# Reshaping a nanobody against a bacterial Sua5/YciO/YrdC/YwlC protein

The target was a bacterial protein of the Sua5/YciO/YrdC/YwlC family, possibly a single domain of it. Its site spanned two helical stretches and nearby loops, mixing hydrophobic, polar and charged side chains.

Target sequence: MHTVLLAQTDTTVGFLSQDARKLALIKERPDNKPFIQSFDSLQRYSEMGGRVPQKFKNRVRRSKAKTFVINNRSIRIVSSGEHHHLLKQYGWLYSTSANAKGCAFERGFAQSQADIVVEDSRGLYEGKPSSIYRLNAKQIKRLR

Starting nanobody: EVQLVESGGGLVQAGGSLRLSCVASGITVDKHTMAWYRQPPGNERDWVATISLLKISEADSVKGRFTVSRDNAKNTLYLQMNSLEPEDTATYYCWDRRNKIWGQGTLVTVSS

Residues are numbered sequentially along each chain, without an antibody numbering scheme. All structures and binding effects here were computed, not measured, and could be mistaken. Each variant was built on and compared with the current lead, initially the starting nanobody.

## 1. Thr28Glu

The binder's Thr28, in CDR1, had no steady contact with the target. With glutamate there, predicted binding was essentially unchanged, and the lead stayed. Glu28 found no partner either, suggesting a position outside the interface.

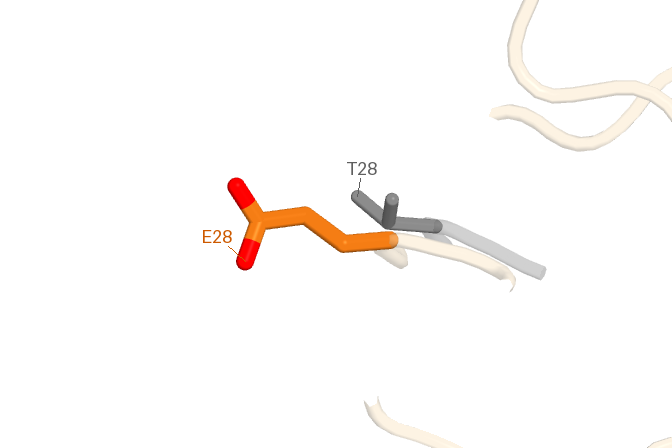
Thr28Glu, with the old side chain gray and the new one orange; target residues, blue in the close-ups, are too distant to appear here. These views use one predicted model apiece and draw its polar contacts as dashes; the text goes by what most predictions agree on, which may be fewer bonds.

## 2. Ile56Ala and Arg97Tyr

Ile56 in CDR2 made no lasting contact. Arg97 in CDR3 hydrogen-bonded to the target's Ile26 backbone and lay against its Ala100 and Phe109, close to its positively charged Lys27.

Predicted binding improved, and this variant became the current lead. Tyr97 nestled against target Ala100, Cys103 and Phe109, while Ala56 stayed clear. An uncharged ring plausibly suited this hydrophobic patch and relieved repulsion, although neither mutation was tested alone.

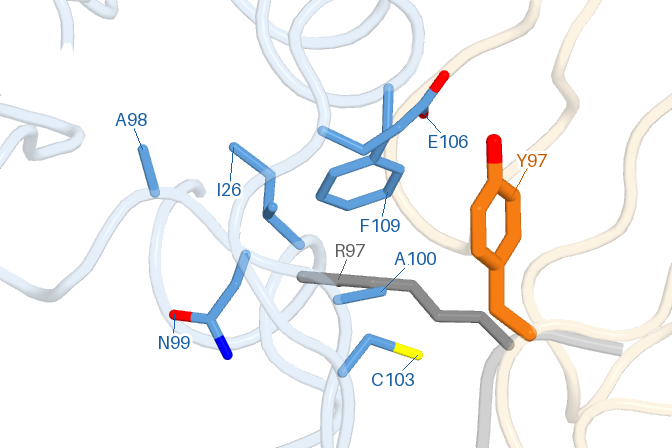
Arg97Tyr near target Ile26, Ala100, Cys103 and Phe109.

## 3. Leu53Gly and Ser57Thr

In CDR2, Leu53 rested on the target's Leu25 and Glu28, while Ser57 touched target Ser112 and hydrogen-bonded to its backbone. The predicted effect of changing both was strongly negative, and no reliable complex emerged. Losing leucine's hydrophobic surface was a likely cause, but this pair alone could not establish that.

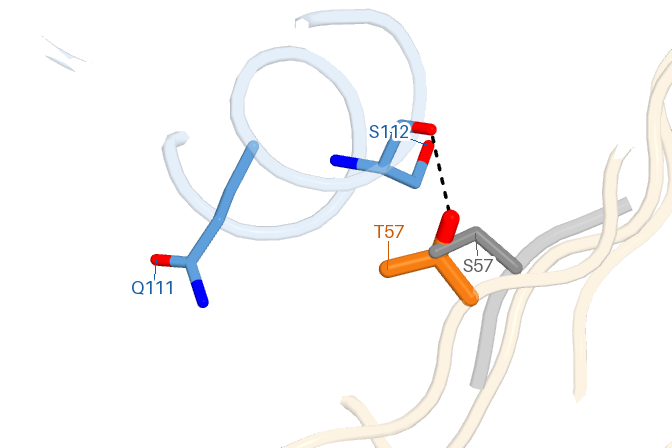
Ser57Thr beside target Gln111 and Ser112.

## 4. Ser52Gly

Ser52 in CDR2 formed a hydrogen bond with the target's Gln113. Glycine was far inferior by the score, leaving the binder's placement uncertain. Removing the hydroxyl ruled out that side-chain bond and may also have loosened the loop.

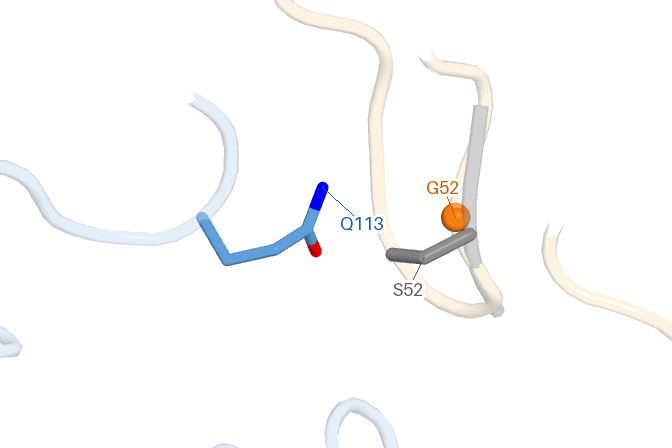
Ser52Gly laid onto the earlier design's pose, beside target Gln113.

## 5. Lys55Pro

Lys55 in CDR2 lay along target Gln113, hydrogen-bonded to the Ala114 backbone and formed a salt bridge with Asp115. Proline sharply reduced predicted binding, and no dependable pose was found. It lacks lysine's reach and charge and restricts the backbone, any of which could have mattered.

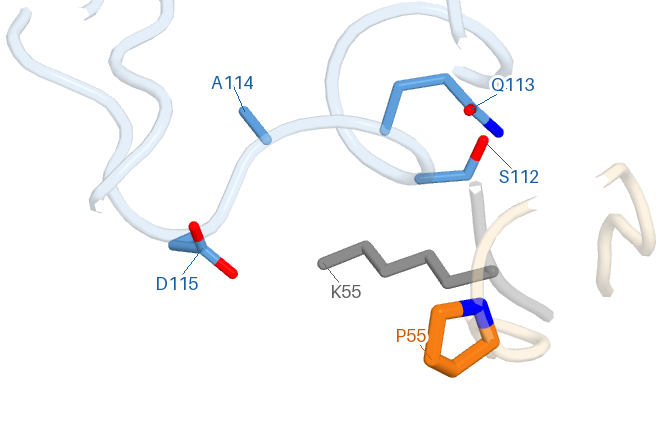
Lys55Pro near target Gln113, Ala114 and Asp115.

## 6. Ser57Thr

This time Ser57, the partner of target Ser112, was changed alone. Predicted binding stayed about the same, as did the lead. Threonine kept both the contact and the backbone hydrogen bond, pointing to Leu53Gly as the damaging mutation in variant 3.

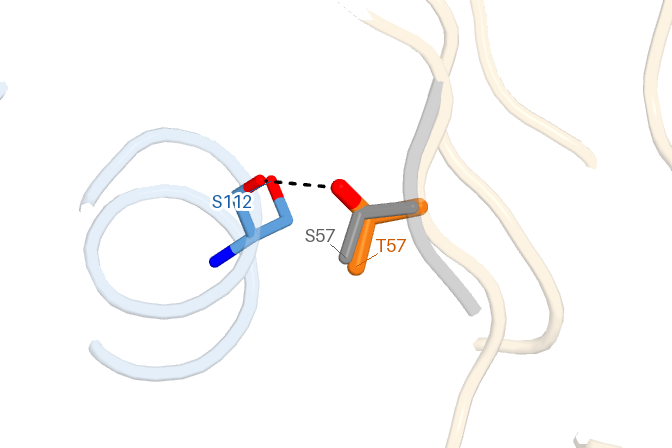
Ser57Thr next to target Ser112.

## 7. Ser52Thr

Threonine added a methyl group at Ser52, the hydrogen-bond partner of target Gln113. The predicted effect was negative. Thr52 kept that bond and pressed against target Phe109 and Gln113, but binder Lys55 lost its bond to the target's Ala114 backbone. The extra bulk may have nudged CDR2 out of position.

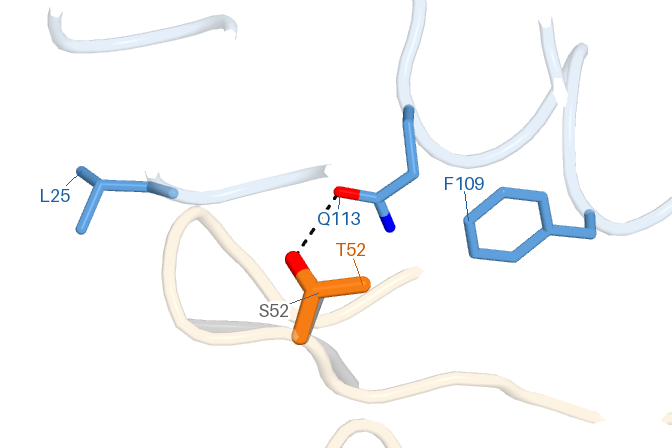
Ser52Thr among target Leu25, Phe109 and Gln113.

## 8. Ser52Tyr

Tyrosine put a large ring where Ser52 had bonded to target Gln113. Predicted binding was greatly reduced, with no trustworthy docking arrangement. Taken together, the substitutions here suggested a tight space that called for a hydroxyl and little else.

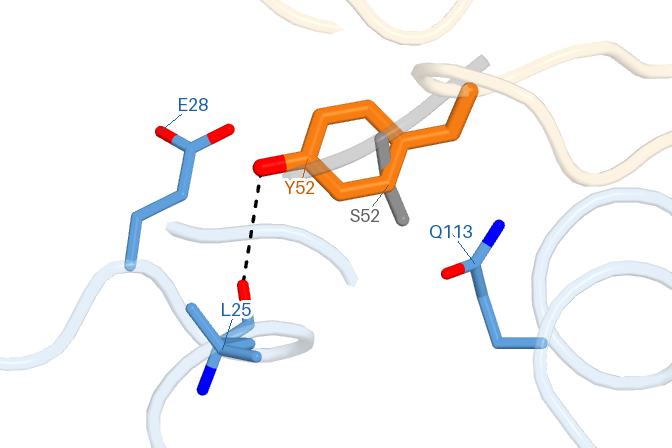
Ser52Tyr near target Leu25, Glu28 and Gln113.

## 9. Ser57Asp

Aspartate brought a negative charge to Ser57's spot, against target Ser112 and bonded to its backbone. This variant was superior by the score and became the current lead. Asp57 still touched Ser112 but lacked the hydrogen bond, and binder Leu53 lost contact with target Glu28. The contacts did not explain the gain.

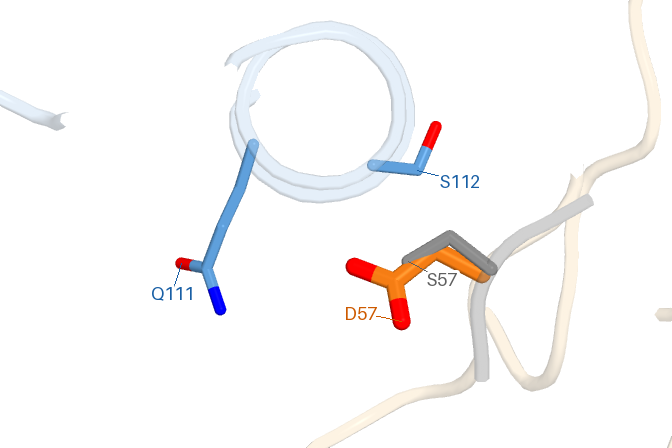
Ser57Asp beside target Gln111 and Ser112.

## 10. Leu53Asp

Leu53 now leaned only on the target's Leu25. Swapping it for aspartate had a strongly negative predicted effect, and the complex could not be modelled with confidence. Like glycine, aspartate offered Leu25 little hydrophobic surface, and its charge may also have repelled target Glu28.

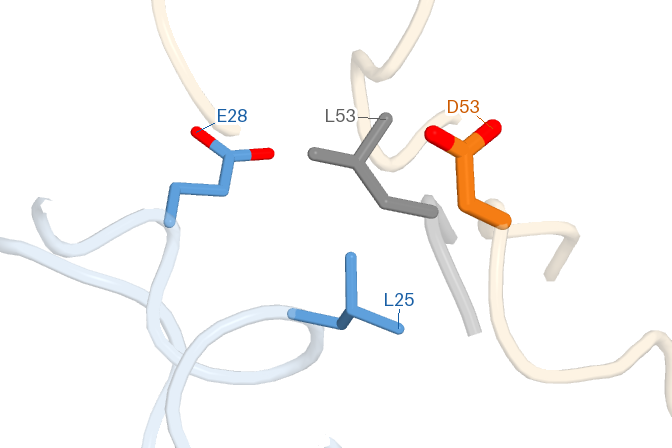
Leu53Asp near target Leu25 and Glu28.

## 11. Lys100Ile

The binder's Lys100, in CDR3, touched target Gly102 and hydrogen-bonded to its backbone. With isoleucine, predicted binding was much reduced and no convincing pose remained. A shorter, nonpolar side chain presumably could not hold this target loop.

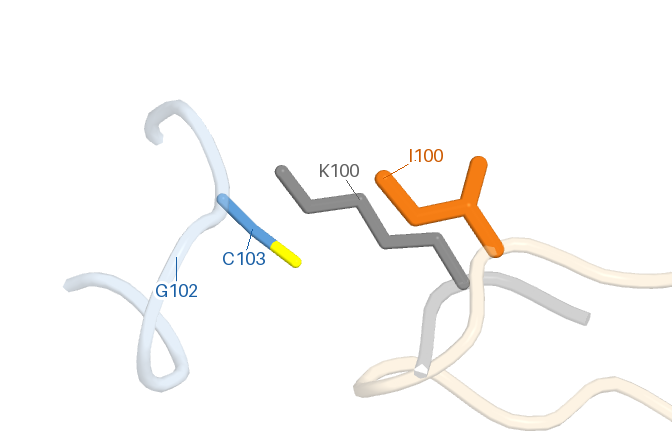
Lys100Ile beside target Gly102 and Cys103.

## 12. Lys55Arg and Asp57Glu

In the current lead, Lys55 hydrogen-bonded to target Gln113 through its own backbone, in addition to engaging Ala114 and Asp115. Asp57 touched target Ser112.

Lengthening both side chains proved far inferior by the score. Arg55 kept the salt bridge and still lay along Gln113, but lost the hydrogen bonds to Gln113 and Ala114. Glu57 stayed against Ser112. The missing bonds hinted that arginine fitted poorly, though glutamate could have contributed.

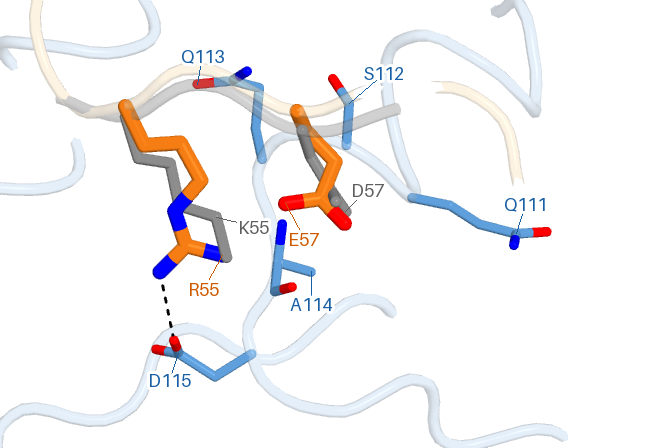
Lys55Arg and Asp57Glu along target Ser112, Gln113, Ala114 and Asp115.

## 13. Asp57Gly

Glycine removed the Asp57 side chain that rested on target Ser112. Predicted binding improved, giving a new lead. Gly57 only grazed Ser112, so side-chain contact here appeared dispensable. Extra room or backbone freedom may have helped, but no new contact accounted for the gain.

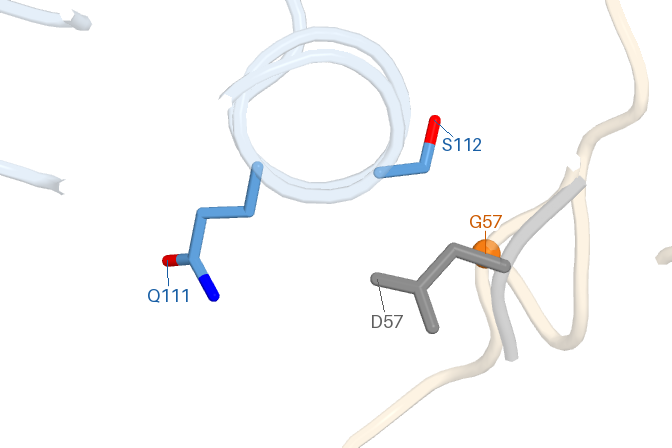
Asp57Gly next to target Gln111 and Ser112.

## 14. Thr50Ile and Tyr97Gln

Thr50 in CDR2 and Tyr97 both contacted the target's Phe109, and Tyr97 also covered target Ala100. Predicted binding was sharply reduced for the double mutant. Ile50 still met Phe109, whereas Gln97 retained only Ala100. Losing the ring-to-ring contact was a plausible cause, although Thr50Ile may have shared responsibility.

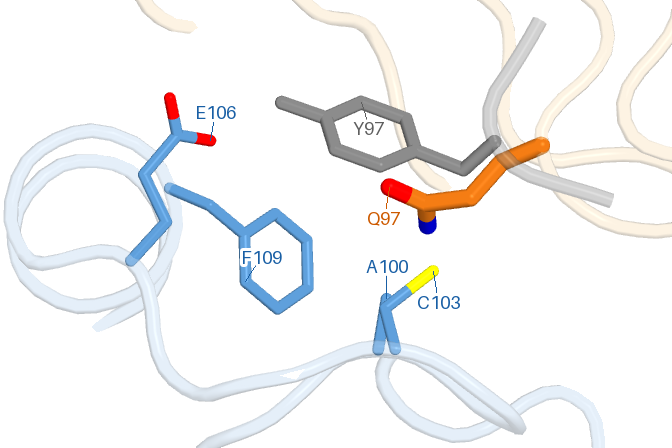
Tyr97Gln near target Ala100, Cys103, Glu106 and Phe109.

## 15. Lys55Arg and Gly57Phe

Lys55 bonded to target Gln113, Ala114 and Asp115, while Gly57 just brushed target Ser112. The predicted effect of this pair was strongly negative.

Phe57 settled against Ser112, and binder Arg98 came near the like-charged target Lys101. Arg55 again kept the salt bridge but lost both hydrogen bonds. That repetition cast suspicion on arginine, though position 57 had grown on both occasions.

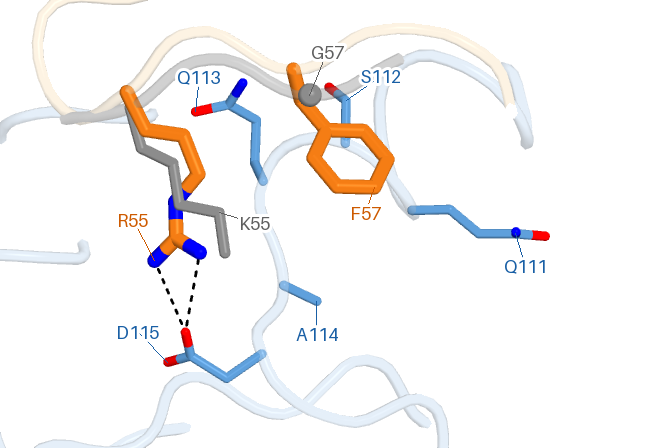
Lys55Arg and Gly57Phe along target Ser112, Gln113, Ala114 and Asp115.

## 16. Ala56Arg and Tyr97Gly

Ala56 skimmed target Ser112, and Tyr97 lay against target Ala100 and Phe109. This variant was far inferior by the score.

Arg56 remained peripheral. Gly97 lost both contacts and only brushed target Lys101, while binder Tyr37 lost its hydrogen bond to target Glu106. The uncovered hydrophobic patch was the likelier cause, but the mutations were not separated.

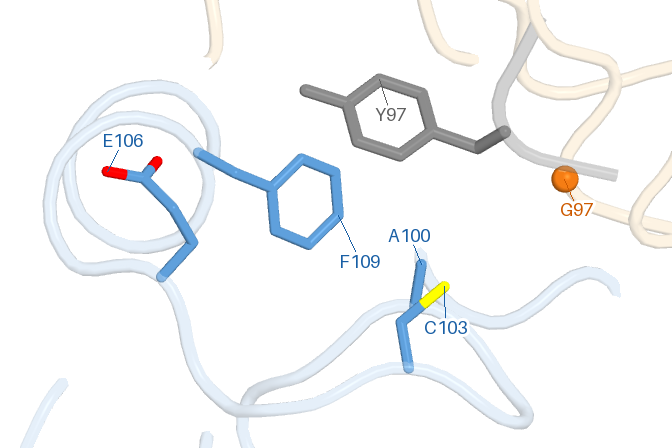
Tyr97Gly near target Ala100, Cys103, Glu106 and Phe109.

## The final design and what this target wants

Variant 13 was the best overall, carrying Ile56Ala, Ser57Gly and Arg97Tyr. Its interface was modelled with confidence, and its predicted binding was greatly improved over the start.

Final sequence: EVQLVESGGGLVQAGGSLRLSCVASGITVDKHTMAWYRQPPGNERDWVATISLLKAGEADSVKGRFTVSRDNAKNTLYLQMNSLEPEDTATYYCWDYRNKIWGQGTLVTVSS

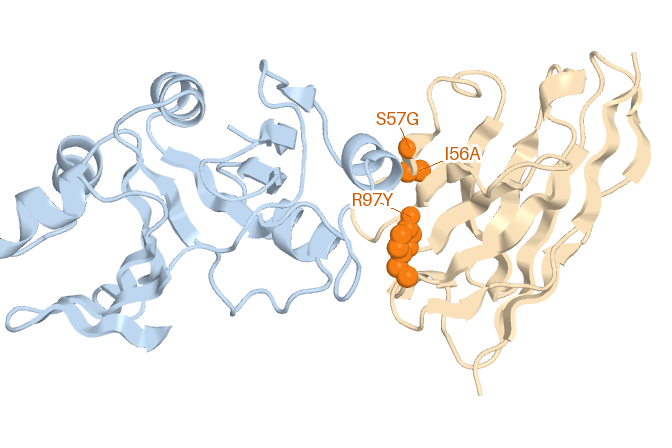
The final complex, with the target pale blue, the binder pale orange and side chains that differ from the start as orange spheres.

In CDR2, the predictions favored a small hydroxyl at Ser52 for target Gln113, hydrophobic Leu53 against target Leu25, and Lys55 reaching target Ala114 and Asp115. Glycine scored best at position 57. In CDR3, they favored aromatic Tyr97 over target Ala100 and Phe109, though that evidence came from paired mutations, and Lys100 as a long hydrogen-bond donor to the target's Gly102 backbone.

Other modelled contacts were never probed by mutation. Binder Thr33 and Arg98 held target Glu28 with hydrogen bonds and a salt bridge, and Leu54 sat against target Lys22, Leu25 and Ile26. From the framework, Tyr37 bonded to target Glu106, and Trp47 covered target Gly108 and Ser112.

The predictions argued against enlarging or removing the side chain at binder position 52, glycine or aspartate at 53, proline and probably arginine at 55, and isoleucine at 100. More tentatively, they disfavored giving up the ring at 97.